# Mutating a nanobody against an archaeal nascent polypeptide-associated complex protein

The target, possibly one domain of the protein: MFPNMNPKSIQAAMKKMGIQQQELLAKEVIIKQNDKTLIIRNPEILKVNMMGQISLQITGNIEELKEEILQEDIKTVAEQAEVSEEEAKQALKQTKGDLAEAILLLKK

The starting nanobody: QVQLVESGGGLVQAGGSLRLSCAASGRDFSSNSVAWFRRAPGKEREFVAAISGSDGSTYYTDSVKGRFTISRDHAKNTVSLQMNSLRPEDTAVYYCAAKVIDVEAGILRASWGQGTRVTVSA

Predicted complex (target, then binder):
Amino acid sequence: MFPNMNPKSIQAAMKKMGIQQQELLAKEVIIKQNDKTLIIRNPEILKVNMMGQISLQITGNIEELKEEILQEDIKTVAEQAEVSEEEAKQALKQTKGDLAEAILLLKK
Amino acid sequence: QVQLVESGGGLVQAGGSLRLSCAASGRDFSSNSVAWFRRAPGKEREFVAAISGSDGSTYYTDSVKGRFTISRDHAKNTVSLQMNSLRPEDTAVYYCAAKVIDVEAGILRASWGQGTRVTVSA
């Protein structure tokens, strides 16, 4: 950082070099991976456009979401897929609590 | 808080058609797996059809095969159930279900819509 430059002067210099920065306001960021889903609550997000290349700098506490599998869900899958409750529970665990995917898995 | 909303129900004569839609308020729905269920008067809820969010594969209960089609509308961000050749026994409240993210609780769980009524008159 150059001495004696105020924030507006720094921003103007960066803009001349083709660097634009914008804070994005968001309640959360959700990252859906193949085997898990992550969440960042109340994130700090900076959108950076560097000569047409856009990136997001995201800062915050990264949490892994937990699946909630209710006994009612297990019974529903078991009844509809015509399998035991143990098989239904296993399918729900494999699909991370996704009832539709559990039924699809068992009916295929 | 994500809410699933069904629409498209109504009264139709036997042999007619209806198109149901399922949407999620406040979140992208394009990659979610969705199942349709129905509850006829005096009966337990039964599975009707499902579509996978990962590969688009579908499954139908035997009583609706060839008459019902589940599909995804990417432009509208909805899942639809096209019901053709309707019969009086298809009369029920139809519900969609999908896995949703409860951000406050930090969990993934199944959620159900409030239902849309389909009545098929003889």

The site has two parts. Target helices carrying Leu99, Glu101 and Ile103 meet the nanobody's framework and its CDR1 and CDR2 loops. Target strands carrying Ile30, Lys32 and Ile39, with the loop from Leu65 to Glu68, lie mainly against CDR3. Numbering is sequential along each chain.

All structures and outcomes here are computed predictions, plausible but unverified by measurement.

## 1. Position 103

The binder's Val103, in CDR3, touches target Ile39 and makes a backbone hydrogen bond to Arg41. With phenylalanine in its place, would the modelled hold be firmer?

Result: No, about as firm, so the starting design remains the incumbent, the best so far. The ring also reaches target Glu28 and Ile30, to no evident benefit.

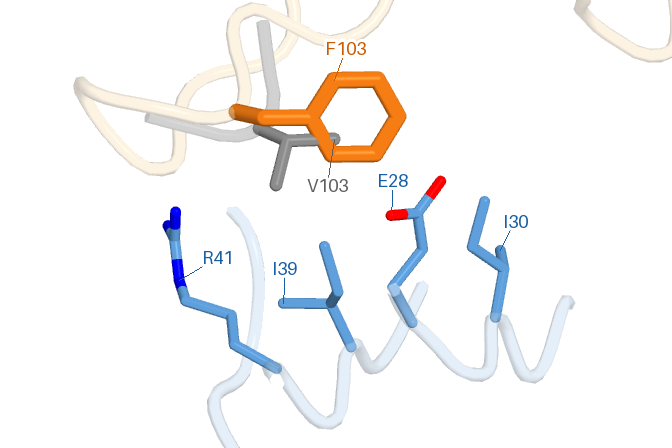
Phenylalanine (orange) in place of Val103 (gray), with target Glu28, Ile30, Ile39 and Arg41 (blue). Only one of the repeated predictions is pictured each time, with dashes for its possible hydrogen bonds; the text counts only contacts that most of the models share.

## 2. Position 31

Ser31, in CDR1, grazes target Lys32. Is threonine in its place predicted to bind more weakly or more strongly?

Result: Probably neither. Threonine is equally peripheral, and the incumbent stays.

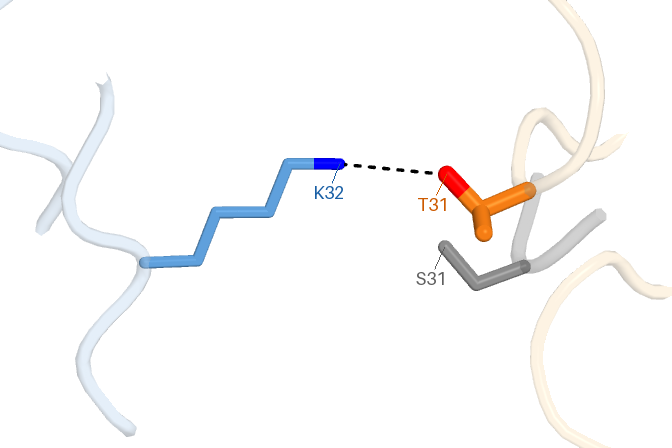
Threonine in place of Ser31, with target Lys32.

## 3. Positions 31 and 101

Ser31 skirts target Lys32, while CDR3's Ile101 rests on target Ile30 and Leu65. Do tyrosine in place of Ser31 and phenylalanine in place of Ile101 weaken or strengthen the predicted grip?

Result: They weaken it and are dropped. No reliable bound structure emerges. Crowding is possible, but neither ring can be singled out.

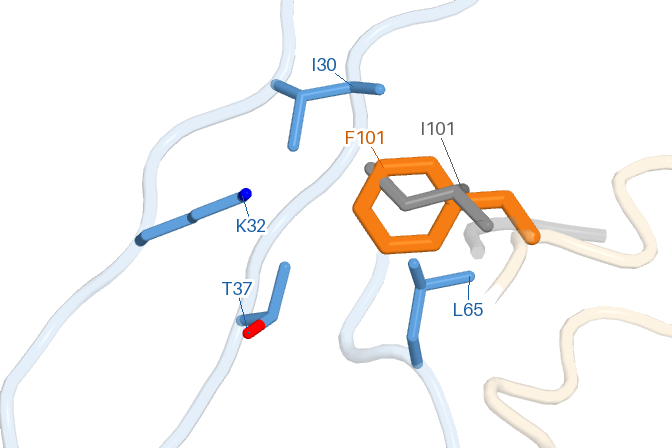
Phenylalanine in place of Ile101, with target Ile30 and Leu65.

## 4. Position 107

Ile107, in CDR3, lies against target Glu68. What affinity change is expected with leucine in its place?

Result: An increase, and Leu107 joins the incumbent. It touches target Lys66 as well as Glu68, and binder Leu108 now reaches target Glu67, although binder Ala110 leaves target Leu99. Leucine's different branching may seat CDR3 better along the target loop.

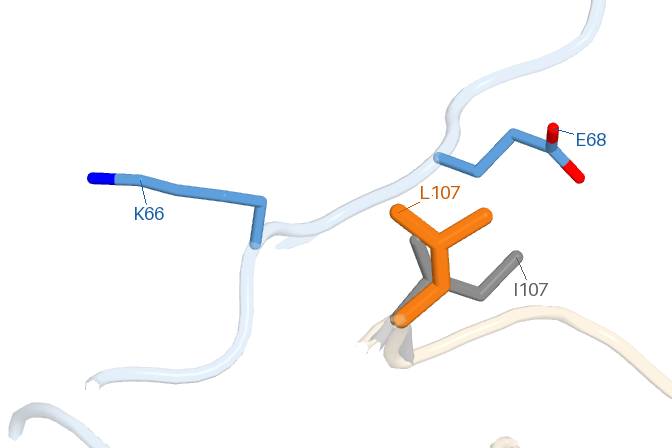
Leucine in place of Ile107, with target Lys66 and Glu68.

## 5. Position 59

Tyr59, in CDR2, leans on target Lys107. If the incumbent acquires tryptophan in its place, which way does predicted binding move?

Result: Probably nowhere, so tyrosine stays. Tryptophan meets the same lysine, as binder Phe47 now does. Either ring seems adequate.

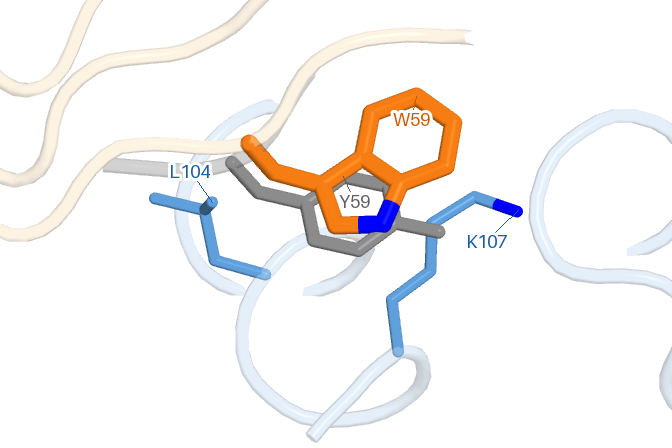
Tryptophan in place of Tyr59, with target Leu104 and Lys107.

## 6. Positions 103 and 108

Val103 contacts target Ile39 and Arg41. Leu108 touches target Leu65 and Glu67 and pairs its backbone with those of Lys66 and Glu68. Would leucine in place of Val103 and proline in place of Leu108 firm up the modelled hold?

Result: No, it is far looser, with no dependable pose, and both are discarded. Proline lacks an amide hydrogen and could break the backbone pairing, though leucine may contribute.

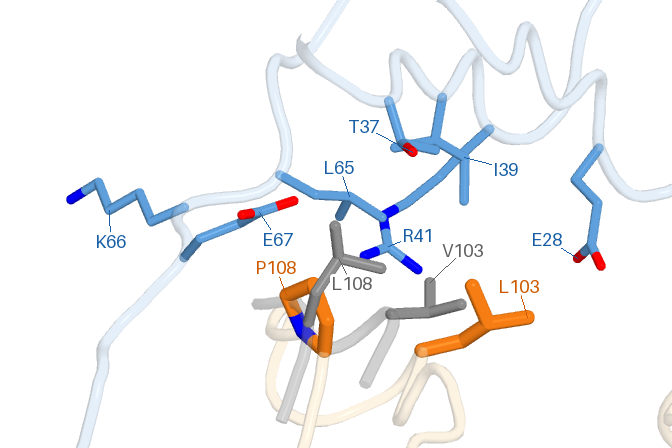
Proline in place of Leu108 and leucine in place of Val103, with target Ile39, Leu65 and Lys66.

## 7. Position 99

Lys99, in CDR3, touches target Asp98 and hydrogen-bonds to the backbone of Lys96. Would histidine in its place make predicted binding weaker or stronger?

Result: Weaker, most likely, so lysine stays. Histidine keeps both contacts and adds target Gly97, but it is mostly uncharged and probably suits this acidic neighborhood less.

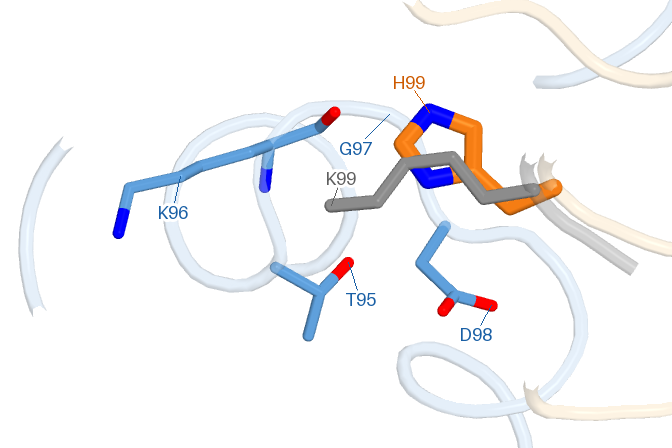
Histidine in place of Lys99, with target Lys96, Gly97 and Asp98.

## 8. Positions 31 and 101

Ser31 brushes target Lys32, and Ile101 covers target Ile30 and Leu65. What do isoleucine in place of Ser31 and glutamate in place of Ile101 do to the computed grip?

Result: It is essentially unchanged, and neither is kept. Glu101 forms a salt bridge with target Lys32 and still touches Leu65, while Ile31 finds no lasting partner. The mutations may be neutral or may cancel.

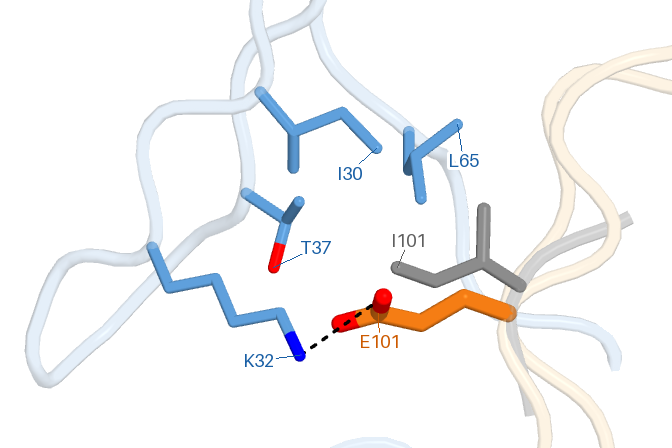
Glutamate in place of Ile101, with target Ile30, Lys32 and Leu65.

## 9. Position 101

Ile101 sits against target Ile30 and Leu65. What is the expected affinity change with leucine in its place?

Result: A decrease, so isoleucine stays. Leucine has the same partners, leaving the loss unexplained by contacts.

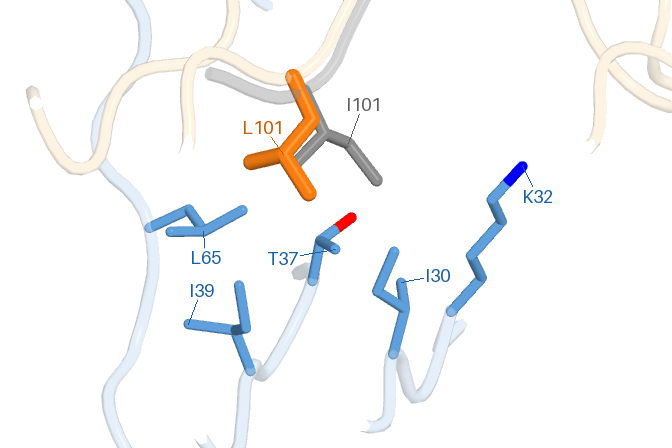
Leucine in place of Ile101, with target Ile30 and Leu65.

## 10. Position 103

Val103 meets target Ile39 and Arg41. With tyrosine in its place, where does predicted binding go?

Result: Downward, most likely, and valine stays. Tyrosine reaches target Glu28 and Ile30 as phenylalanine does, but binder Gly106 loses its backbone hydrogen bond with target Lys66. Accommodating the hydroxyl may shift CDR3.

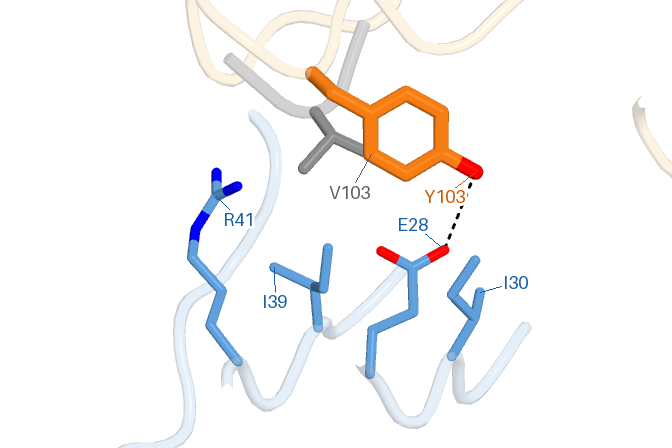
Tyrosine in place of Val103, with target Glu28, Ile30 and Ile39.

## 11. Position 107

Leu107 spans target Lys66 and Glu68. Would glutamine in its place give a firmer modelled hold?

Result: No, a looser one, so leucine stays. Glutamine hydrogen-bonds to Glu68 but leaves Lys66, and binder Arg109 loses its salt bridge with Glu68. A nonpolar side chain may better suit the carbon stems of these target residues.

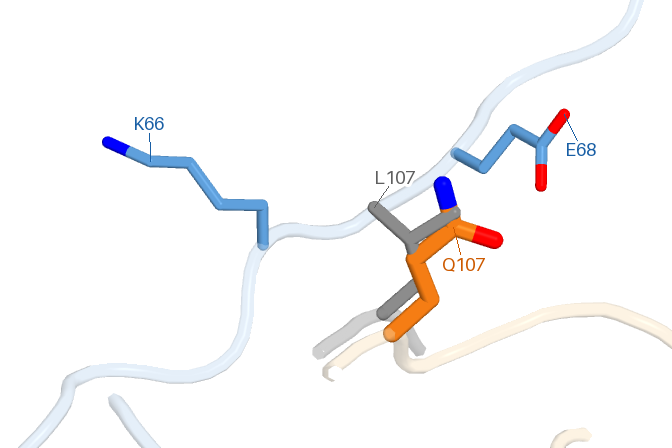
Glutamine in place of Leu107, with target Lys66 and Glu68.

## 12. Positions 59 and 110

Tyr59 contacts target Lys107, while CDR3's Ala110 scarcely reaches target Asp73. With tryptophan in place of Tyr59 and aspartate in place of Ala110, is predicted binding weaker or stronger?

Result: Stronger, most likely, and both enter the incumbent. Trp59 stays on Lys107. Asp110 fits against target Asp73 and Leu99 and hydrogen-bonds to the latter's backbone, perhaps outweighing repulsion from target Asp73 and Asp98. Since tryptophan alone is neutral in trial 5, the gain seems to need aspartate.

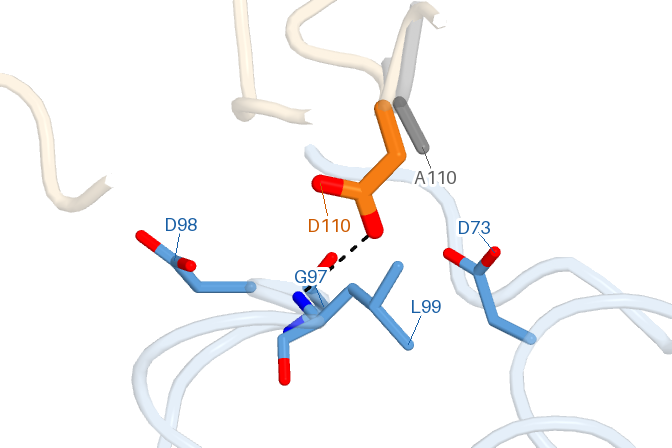
Aspartate in place of Ala110, with target Asp73, Asp98 and Leu99.

## 13. Position 52

Ser52, in CDR2, hydrogen-bonds to target Glu101. Does threonine in its place weaken or strengthen the predicted grip?

Result: It weakens it, and serine stays. Threonine touches Glu101 without the hydrogen bond, perhaps because its methyl group misdirects the hydroxyl. Binder Asp110 also loses its bond to target Leu99.

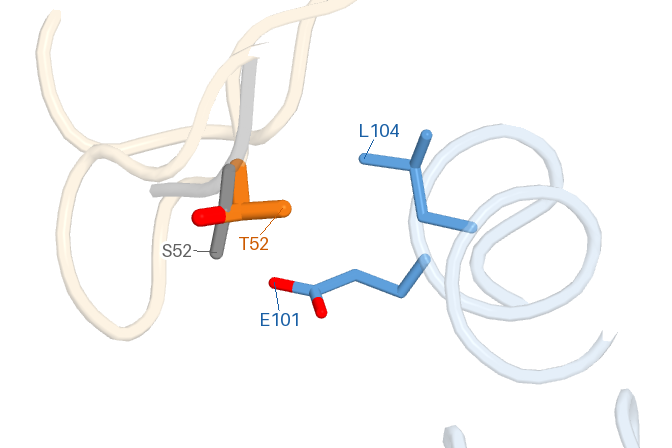
Threonine in place of Ser52, with target Glu101 and Leu104.

## 14. Positions 59 and 108

Trp59 rests on target Lys107, and Leu108 lines the target loop from Leu65 to Glu68. What affinity change is expected from tyrosine in place of both Trp59 and Leu108?

Result: None to speak of, so the incumbent stands. Tyr59 keeps the lysine contact. Tyr108 hydrogen-bonds to target Lys32 and reaches Thr37 but loses the backbone bond with Glu68, possibly an even trade.

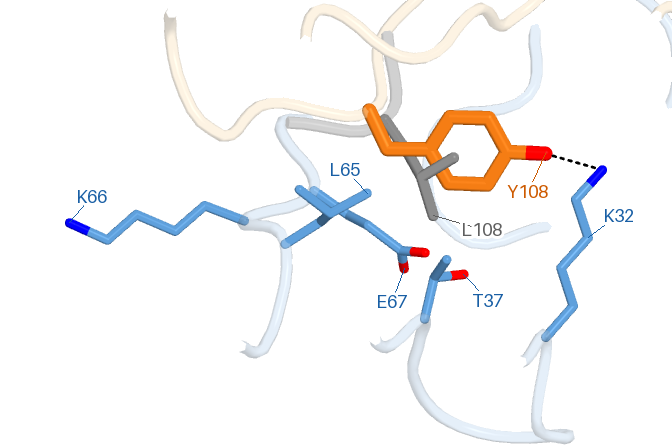
Tyrosine in place of Leu108, with target Lys32, Thr37 and Leu65.

## 15. Position 101

Ile101 still touches target Ile30 and Leu65. If phenylalanine in its place is the only mutation, which way does computed binding move?

Result: Downward, most likely, and it is dropped. The ring has the same partners, so contacts alone do not explain why.

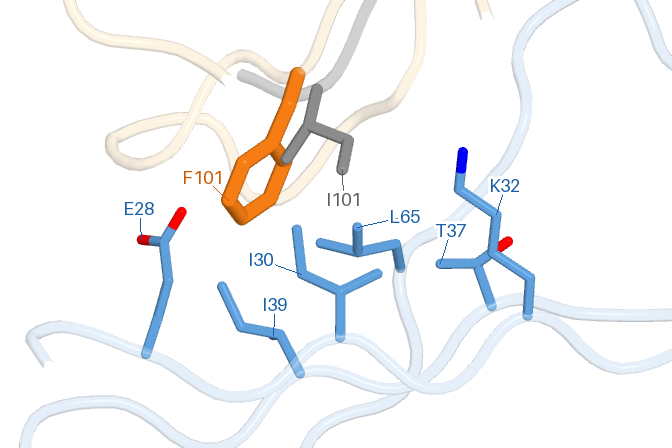
Phenylalanine in place of Ile101, with target Ile30, Lys32 and Leu65.

## 16. Positions 33 and 108

Ser33, in CDR1, hydrogen-bonds to target Glu101, and Leu108 touches target Leu65 and Glu67. Would lysine in place of Ser33 and methionine in place of Leu108 tighten the modelled hold?

Result: No, it loosens, and neither is kept. Lys33 forms salt bridges with target Asp98 and Glu101, while Met108 keeps the backbone pairing and trades target Glu67 for Thr37. Binder Arg27 and Asp28 lose their bridges to target Glu28 and Lys32. CDR1 may be displaced, but either mutation could be responsible.

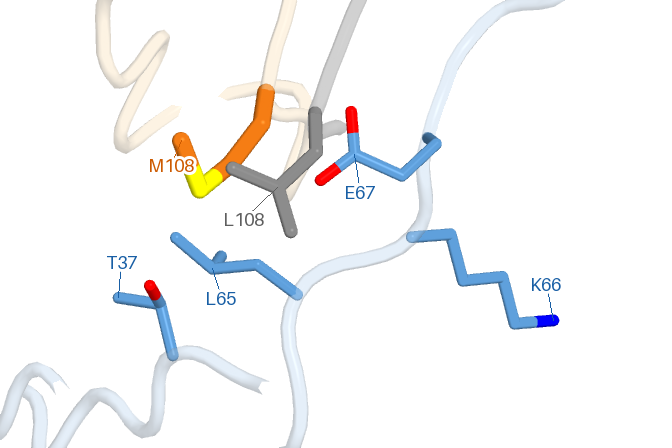
Methionine in place of Leu108, with target Thr37, Leu65 and Glu67.

## 17. Position 101

Ile101 lies on target Ile30 and Leu65. With only glutamate in its place, is predicted binding weaker or stronger than the incumbent's?

Result: Stronger, most likely, and it is kept. The binder's Glu101 retains the Leu65 contact and forms a salt bridge with target Lys32, the likely source of the gain. The flat outcome of trial 8 may reflect Ile31 or the earlier incumbent.

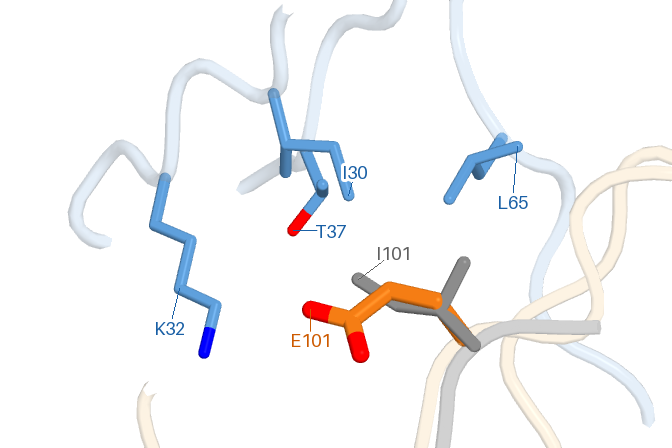
Glutamate in place of Ile101, with target Ile30, Lys32 and Leu65.

## What does this target want from a binder?

The best design comes from trial 17: QVQLVESGGGLVQAGGSLRLSCAASGRDFSSNSVAWFRRAPGKEREFVAAISGSDGSTWYTDSVKGRFTISRDHAKNTVSLQMNSLRPEDTAVYYCAAKVEDVEAGLLRDSWGQGTRVTVSA

It carries Trp59, Glu101, Leu107 and Asp110 and is predicted to bind far better than the start, with moderate confidence in the modelled interface.

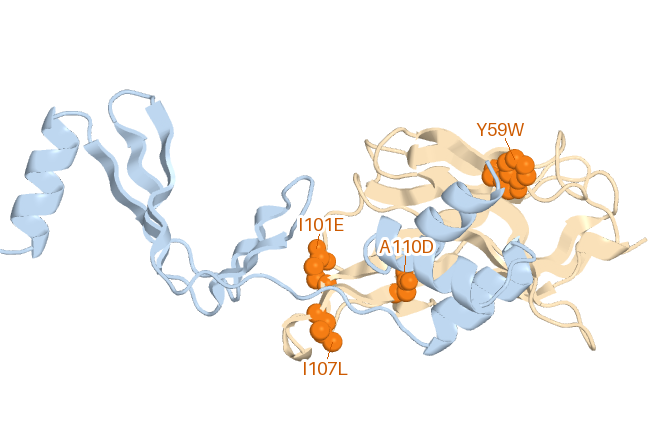
The final complex, with the target pale blue, the binder pale orange and mutated side chains as orange spheres.

The predictions favor a CDR3 whose Gly106 and Leu108 pair with the backbone of the target loop at Lys66 and Glu68, with leucine at binder position 107. Against the helices, framework Phe37, Phe47 and Trp112, never varied here, cover target Leu99 and Ile103. Either tyrosine or tryptophan appears to serve at binder position 59.

They also favor well-placed polar groups on the binder: glutamate at 101 for target Lys32, lysine at 99 near target Glu67 and Asp98, serine at 52 for target Glu101, and aspartate at 110 for the backbone of target Leu99.

They disfavor leucine or phenylalanine at binder position 101, tyrosine at 103, glutamine at 107, histidine at 99 and threonine at 52. Proline at 108 and lysine at 33 are suspect, though each is tried only alongside another mutation. Extra contacts alone promise little, especially when they cost existing hydrogen bonds or salt bridges.